The target is a bacterial protein annotated as containing a viral late gene transcription factor 3 zinc ribbon domain, and the sequence used here may be just one domain of it.

Target sequence: MNEMTCKKCGSNDFIEAEDYKVCMFCRTRYLIKKEIKSPTSTISVHDDIKMLLEKCKRDPANARRYANLILDINPSNAEARAILGRY

The starting design is a 68-residue minibinder with three helices: SIVDRRRNIVSEMEALAQTPEQQELLRQAQEILQELIQHQQQGGTEEQEDAILARMYRIIRRFKESLS

Predicted structure:
Amino acid sequence: MNEMTCKKCGSNDFIEAEDYKVCMFCRTRYLIKKEIKSPTSTISVHDDIKMLLEKCKRDPANARRYANLILDINPSNAEARAILGRY
Amino acid sequence: SIVDRRRNIVSEMEALAQTPEQQELLRQAQEILQELIQHQQQGGTEEQEDAILARMYRIIRRFKESLS
Repeated sequence: MNEMTCKKCGSNDFIEAEDYKVCMFCRTRYLIKKEIKSPTSTISVHDDIKMLLEKCKRDPANARRYANLILDINPSNAEARAILGRY
Repeated sequence: SIVDRRRNIVSEMEALAQTPEQQELLRQAQEILQELIQHQQQGGTEEQEDAILARMYRIIRRFKESLS
């Protein structure tokens, strides 16, 4: 239920960029900082794994290097283990 | 950029570090971030970059485990 409402126009329609949300109705930008109501209790590296997996697909010649980095993030990642032949 | 992404992670660690173990892991992460910055400025190899990132991700993983 943690819906964001634009303080200027009351809209709930937002487009999300890397560092901010933009209200699609009035184009007001809101910085996505750690100071929102949901406290940061974990450190997210899921996007890093996703990007490394995409690099494996786009650059297969270096896929083993990317997979090793994924295992440094999460040693149990099944996709990286499959790439390295560590079933 | 790769530096900006890792700087953001270190900032999250700063907000969460409480115990002496967590603060030491944060210090190590900050040191590795500086190595990454120097690597970028010096134009080092991708292999050197991968080694720096691997070290940083191992510190981050230990920090995350300490939060449980």

The site on the target includes a loop from Thr40 to Val45 and a helical surface bearing Asp48, Met51, Arg65, Leu69 and Asp72, with Pro75 just beyond. All structures and binding outcomes here are computed predictions, not measurements. Each candidate makes swaps in the baseline, the best design so far. Residues below belong to the binder unless identified as the target's.

Problem 1. The starting design cannot be placed reliably on the target, so Glu46 and Leu53 in helix 3 have no known partners. What do E46Q and L53I do?

Solution. The pair is predicted to be neutral, and the baseline stays. Removing a charge and reshaping a hydrophobic side chain leaves the placement uncertain.

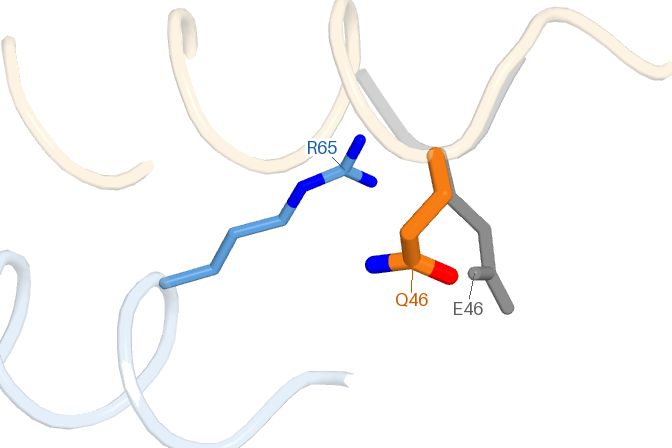
E46Q near target Arg65, with the old side chain in gray, the new one in orange and target residues in blue. Throughout, dashed lines are the polar contacts of just the one model drawn; the text counts only contacts that most of the models share.

Problem 2. Glu46 and Arg61 in helix 3 have no assignable contacts. How does a candidate with E46Y and R61I fare?

Solution. It underperforms in silico and is dropped. Two charges give way to more hydrophobic groups, but there is still no dependable interface to explain the result.

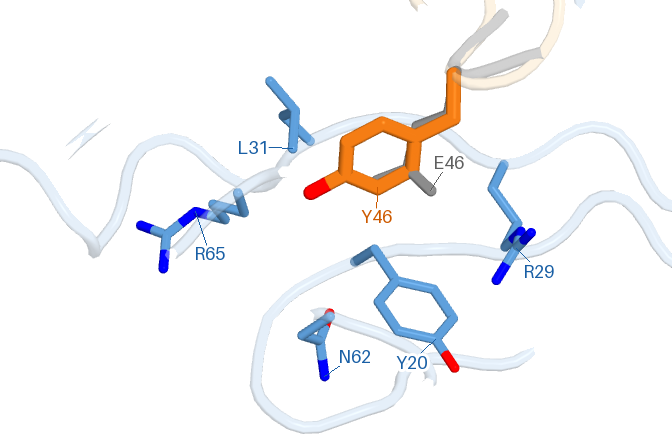
E46Y with target Tyr20, Arg29, Leu31, Asn62 and Arg65.

Problem 3. Arg5 in helix 1 also has no defined partner. What follows from R5K, which keeps the positive charge?

Solution. Predicted binding is far stronger, and this becomes the baseline. The binder now takes a well-defined position, with Lys5 in a salt bridge to target Asp48. Lysine's compact charged tip may fit better in this particular sequence, but arginine can also pair with aspartate, so the bridge hardly explains so large a gain.

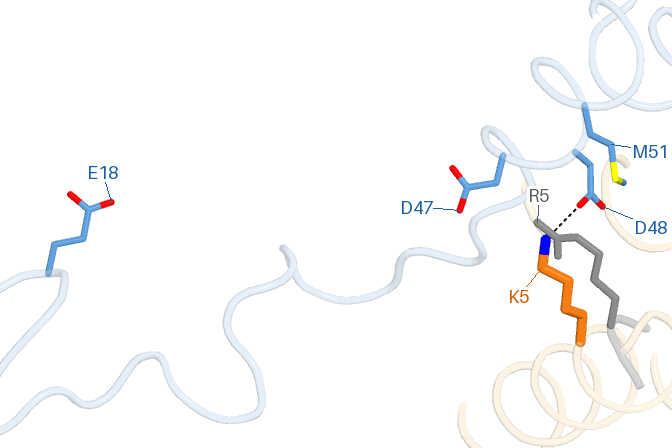
R5K with target Glu18, Asp47, Asp48 and Met51.

Problem 4. Lys5 pairs with target Asp48, while Arg61 hydrogen-bonds to the backbone of target Asp72 and rests on target Pro75. What happens with K5R and R61Y?

Solution. The combination is computed to be strongly unfavorable and is not kept. The binder loses its defined position. Undoing the previous swap plausibly contributes, though the part played by Tyr61 cannot be separated.

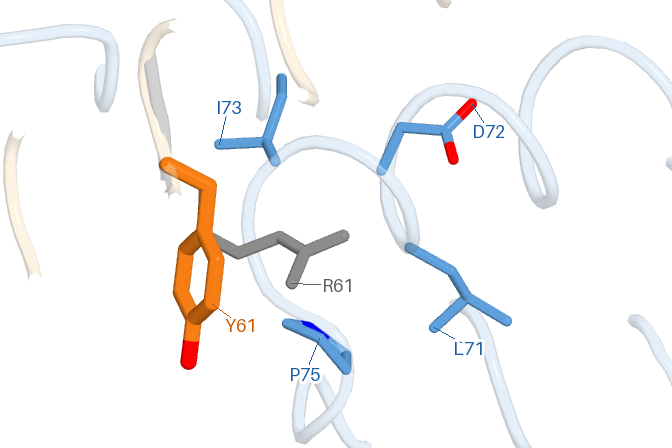
R61Y with target Leu71, Asp72, Ile73 and Pro75.

Problem 5. Ser11 in helix 1 has no lasting target contact, and Ala54 in helix 3 only grazes target Leu69 and Asp72. What is the effect of S11R with A54G?

Solution. The candidate outperforms the baseline in silico, and both swaps carry forward. Arg11 finds no consistent partner at this stage, and Gly54 brushes the same residues as alanine did. The contacts do not explain the gain or show which swap supplies it.

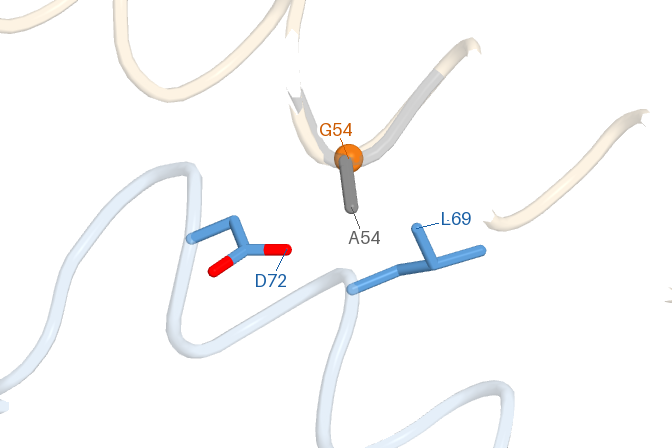
A54G with target Leu69 and Asp72.

Problem 6. In helix 3, Glu47 lies against target Arg65, Arg58 forms a salt bridge with target Asp72, and Lys64 touches target Ile43 and hydrogen-bonds to its backbone. What do E47H, R58P and K64W do together?

Solution. Predicted binding is far weaker, so the baseline stands. No reliable placement remains. Proline cannot keep the salt bridge and probably distorts the helix, while tryptophan may crowd the target loop, but none of the swaps is isolated.

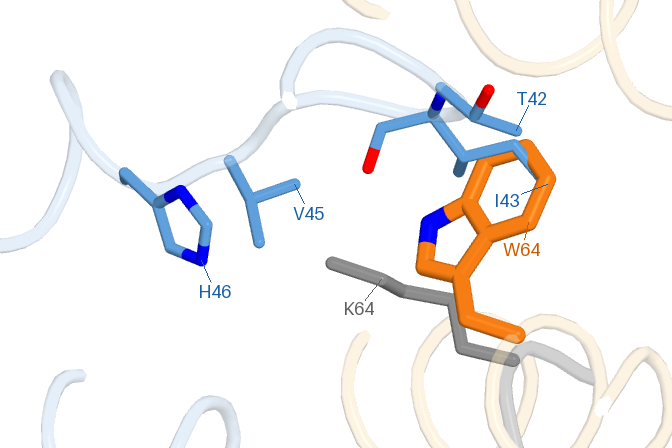
K64W with target Thr42, Ile43, Val45 and His46.

Problem 7. Lys5 still pairs with target Asp48, Arg61 meets target Asp72 and Pro75, and Gln40 in helix 2 has no stable contact. How do K5R, Q40E and R61Y fare on this baseline?

Solution. They are predicted to be beneficial, and all are adopted. The binder shifts, and Arg5 keeps the salt bridge while adding a hydrogen bond to the backbone of target Ser44. Tyr61 gives up the backbone bond but lies on target Pro75, a natural partner for an aromatic ring. K5R and R61Y were strongly unfavorable in candidate 4, so their effect seems to depend on Glu40, Arg11, Gly54 or some combination.

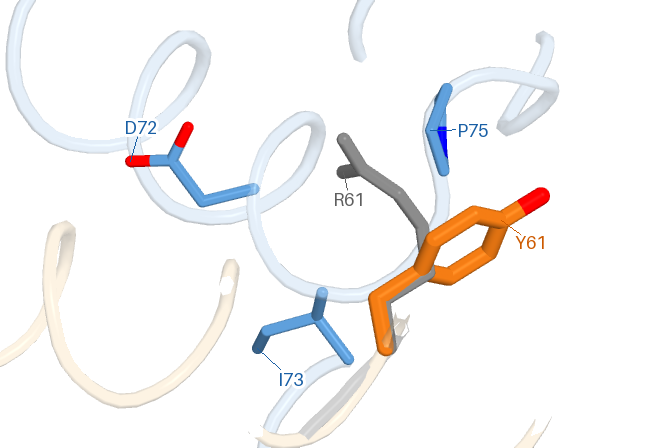
R61Y with target Asp72, Ile73 and Pro75.

Problem 8. Ile9 in helix 1 lightly brushes target Ile43, Val45 and Asp48, and Glu65 in helix 3 has no regular partner. What comes of I9Q and E65A?

Solution. The pair is computed to be favorable and enters the baseline. Gln9 sits against target Ile43 and hydrogen-bonds to target Asp48 and the backbone of target Ser44. As the binder resettles, Arg5 reaches target Met51 and Glu12 engages target Ile43 and Ser44, while Leu16 leaves target Ile43 and Lys64 loses its backbone bond. An amide may suit these polar groups better than a hydrocarbon does, although E65A could also account for the gain.

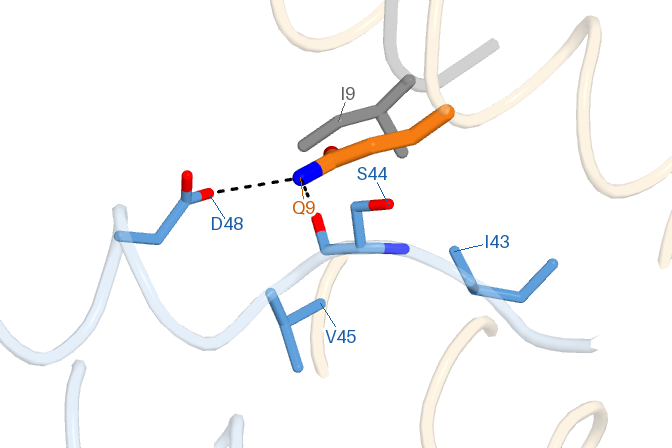
I9Q with target Ile43, Ser44, Val45 and Asp48.

Problem 9. Asn8 in helix 1 makes no sustained contact, Gln9 bonds to target Ser44 and Asp48, and Lys64 leans on target Ile43. What do N8Q, Q9I and K64E do?

Solution. The candidate underperforms by a wide margin in silico and is discarded. Gln8 finds no partner, Ile9 cannot make glutamine's hydrogen bonds, and Glu12 and Leu16 lose packing against target Ile43 and Thr42, respectively. Glu64 keeps touching target Ile43 and bonds to its backbone. A looser fit to the loop or the charge reversal could be responsible.

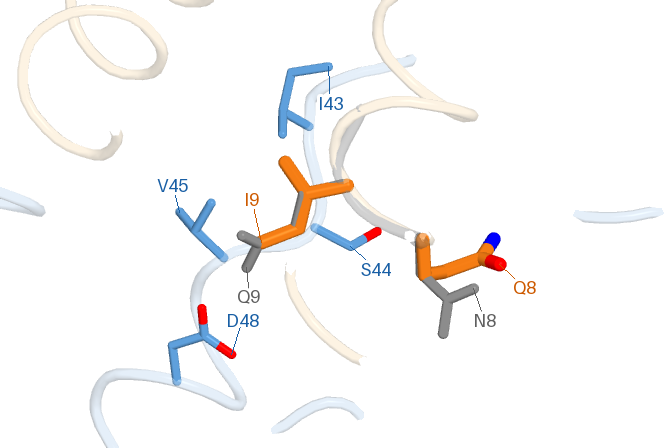
Q9I and N8Q with target Ile43, Ser44, Val45 and Asp48.

Problem 10. Lys64 rests on target Ile43, while Ser66, further along helix 3, has no consistent partner. What is expected of K64E with S66A?

Solution. Predicted binding is weaker, and neither swap is kept. Yet Glu64 hydrogen-bonds to target Ser41 and to the backbone of target Thr42 and Ile43. Glu12 and Ile60 also gain packing, though Leu16 loses target Ser41. The added bonds may not repay the cost of bringing a carboxylate against this loop.

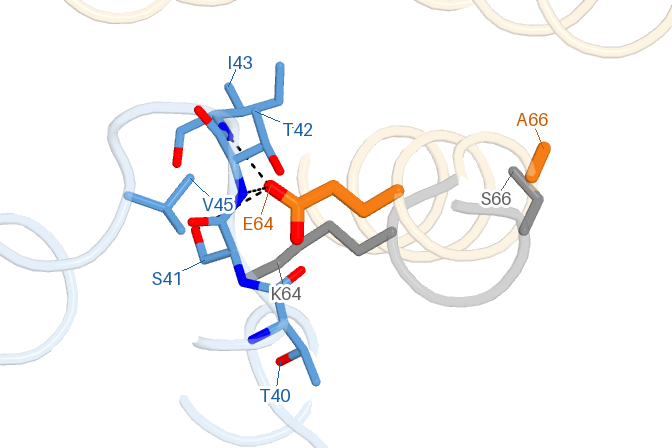
K64E and S66A with target Thr40, Ser41, Thr42, Ile43 and Val45.

Problem 11. Gln9 engages target Ile43, Ser44 and Asp48, whereas Ala51 in helix 3 has no lasting contact. How do Q9I and A51K compare with the baseline?

Solution. They are predicted to be neutral and are not adopted. Ile9 loses the hydrogen bonds, and Lys51 finds no partner. The binder shifts, losing contacts that include the salt bridge from Arg6 to target Asp48, but Arg5 bonds to the backbone of target Ser44, Leu16 meets target Ile43 and Leu53 meets target Leu69. These trades may cancel, which suggests that Gln9 is replaceable.

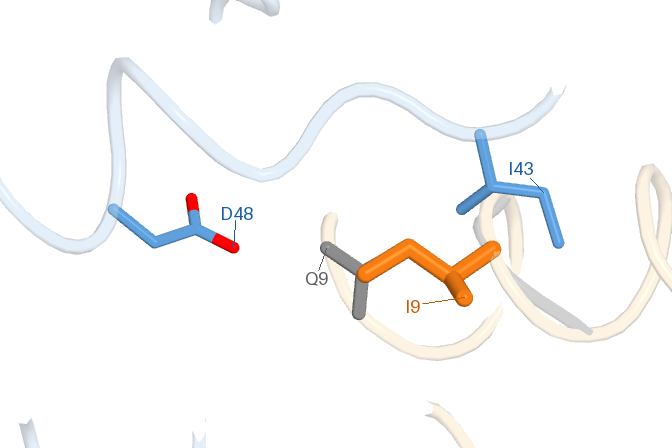
Q9I with target Ile43 and Asp48.

Problem 12. Glu12 in helix 1 hydrogen-bonds to the side chain and backbone of target Ser44, and both it and Lys64 touch target Ile43. What happens with E12D and K64G?

Solution. The pair is predicted to be strongly deleterious, leaving the baseline unchanged. Asp12 still touches target Ile43 but loses the hydrogen bonds, Gly64 has no stable contact, and Leu16 leaves target Ser41 as the binder moves. Both positions probably need length to reach the loop, though their shares of the loss are unknown.

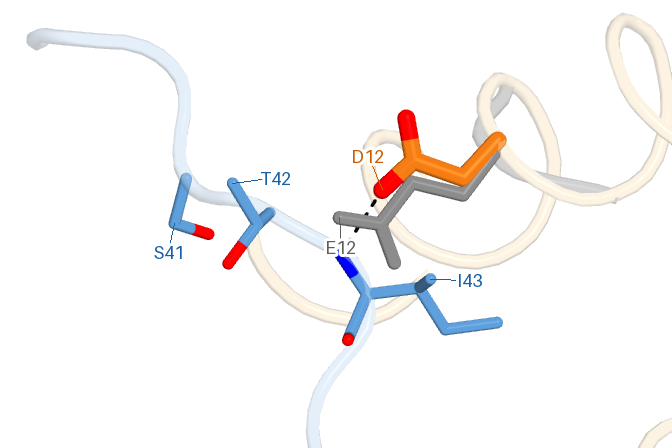
E12D with target Ser41, Thr42 and Ile43.

Problem 13. Gln18 lies in a binder loop and has no regular target contact. What does Q18T do?

Solution. Predicted binding is about the same, and Gln18 stays. Thr18 also lacks a partner, consistent with a position outside the interface.

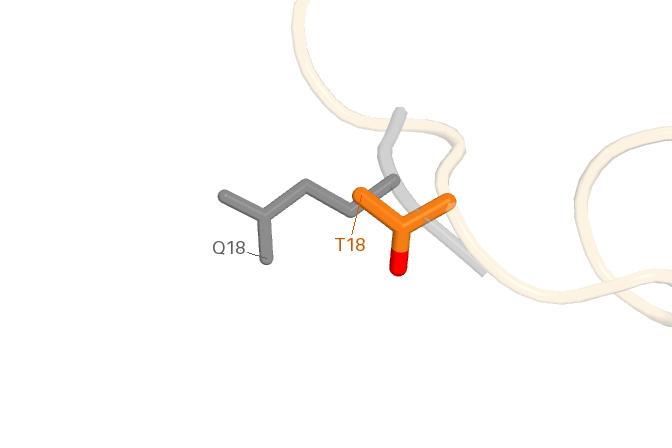
Q18T, with no target residue close enough to draw.

Problem 14. Glu31 in helix 2 and Ala51 have no sustained contacts, while Lys64 lies on target Ile43. How does a candidate with E31Q, A51K and K64E fare?

Solution. It is computed to be highly unfavorable and is set aside. Gln31 and Lys51 stay unengaged. Glu64 touches target Thr42 and Ile43 and bonds to the latter's backbone, but Arg5 loses target Met51 and Leu16 loses target Ser41. K64E is the likeliest cause, as the only swap at the interface, but it is not isolated here.

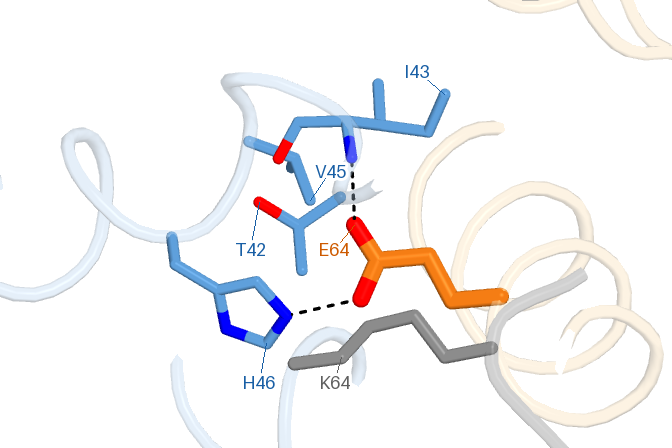
K64E with target Thr42, Ile43, Val45 and His46.

Problem 15. Glu31 has no consistent partner on the target. What does E31Q do alone?

Solution. The swap is predicted to be neutral, and the baseline holds. Gln31 likewise makes no lasting contact, so this charge appears to matter little.

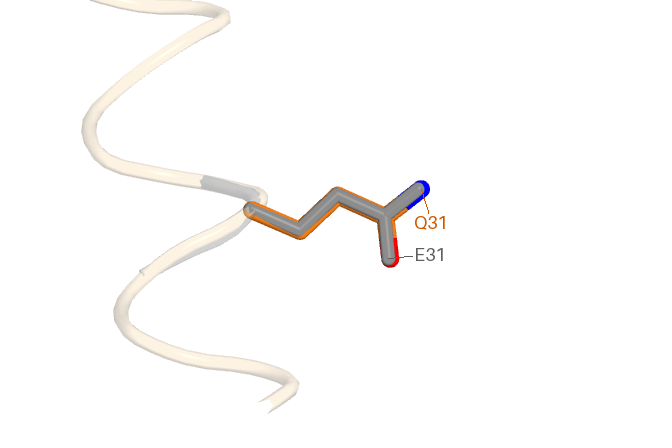
E31Q, with no target residue near enough to show.

Problem 16. Lys64 sits against target Ile43. What does K64E do alone?

Solution. Predicted binding is far weaker, so Lys64 is retained. The binder shifts, and Glu64 touches target Ser41 instead. Gln9 loses target Ile43 and Leu16 loses target Ser41 and Thr42, although Glu46 gains a salt bridge to target Arg65. This swap is therefore enough for a large loss. Lysine may offer a slender chain for packing and a charge that suits the site's aspartates, though it forms no salt bridge. Glutamate, glycine and tryptophan all lack that combination.

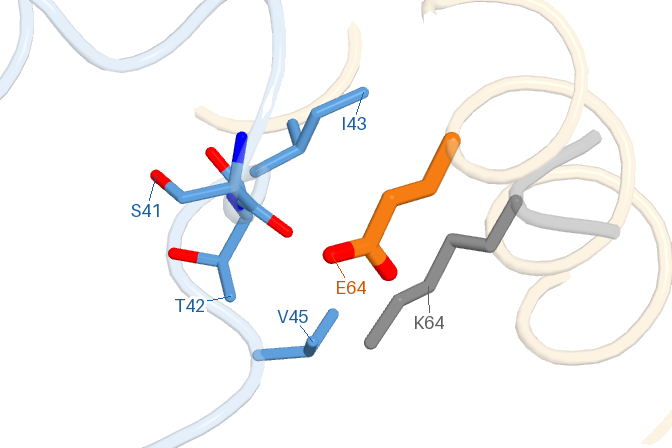
K64E with target Ser41, Thr42, Ile43 and Val45.

Problem 17. Arg5 pairs with target Asp48 and touches target Met51. Asp50 in helix 3 forms a salt bridge with target Arg65 and lies against target Leu69. What follows from R5P and D50W?

Solution. The candidate performs about as well as the baseline in silico and is not carried forward. Pro5 has no stable contact, while Trp50 spreads over target Asn62, Arg65, Tyr66 and Leu69. Glu47 takes over the salt bridge to target Arg65, and Glu46 loses its bridge to target Lys55. Broad aromatic packing may offset the loss of Arg5, but neither swap is tested alone.

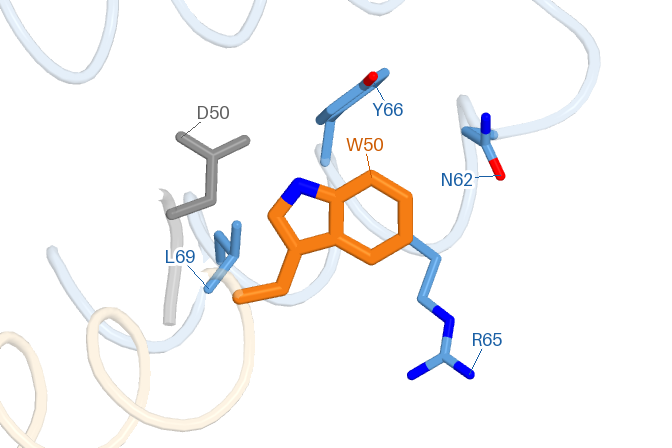
D50W with target Asn62, Arg65, Tyr66 and Leu69.

The best design overall is candidate 8, with a confidently modelled interface and far stronger predicted binding than the start. It carries I9Q, S11R, Q40E, A54G, R61Y and E65A, with position 5 back to arginine.

Final sequence: SIVDRRRNQVREMEALAQTPEQQELLRQAQEILQELIQHEQQGGTEEQEDAILGRMYRIIYRFKASLS

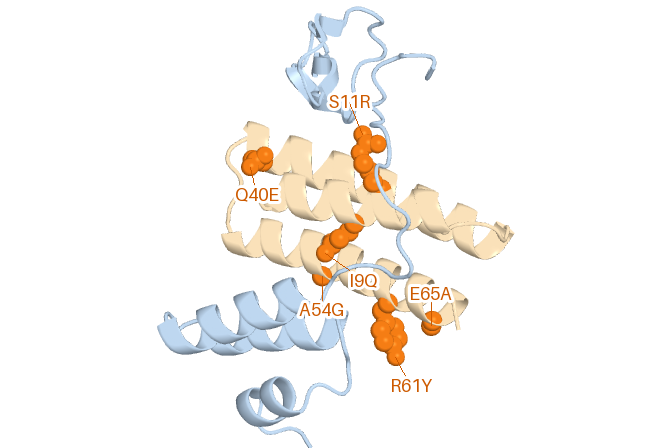
The final complex, with the target in pale blue, the binder in pale orange and side chains that differ from the start as orange spheres.

The predictions favor a binder that holds the target loop with helices 1 and 3. Gln9, Glu12, Met13, Ile60, Phe63 and Lys64 surround target Ile43, while Leu16 covers target Thr40 to Thr42. Lysine at position 64 is the best-supported preference. Long polar side chains at positions 9 and 12 supply hydrogen bonds to target Ser44, although isoleucine at 9 is tolerated alongside A51K.

On the target's helical surface, the modelled interface combines complementary charges with aromatic packing. Arg5 and Arg6 pair with target Asp48, Arg58 with target Asp72, Glu46 with target Lys55 and Asp50 with target Arg65. Tyr57 lies on target Leu69 and Ile73, and Tyr61 on target Pro75. Elsewhere, Arg7 pairs with target Asp19 and Arg11 bonds to the backbone of target Ile32. Several of these positions are untested, and the preferences at 5 and 61 appear to depend on the surrounding sequence.

The predictions argue against glutamate at 64, even where it adds hydrogen bonds. Less certainly, because the swaps come in groups, they disfavor glycine or tryptophan at 64, a shorter acid at 12 and proline at 58. The swaps tried at 18 and 31, away from the interface, offer no predicted gain.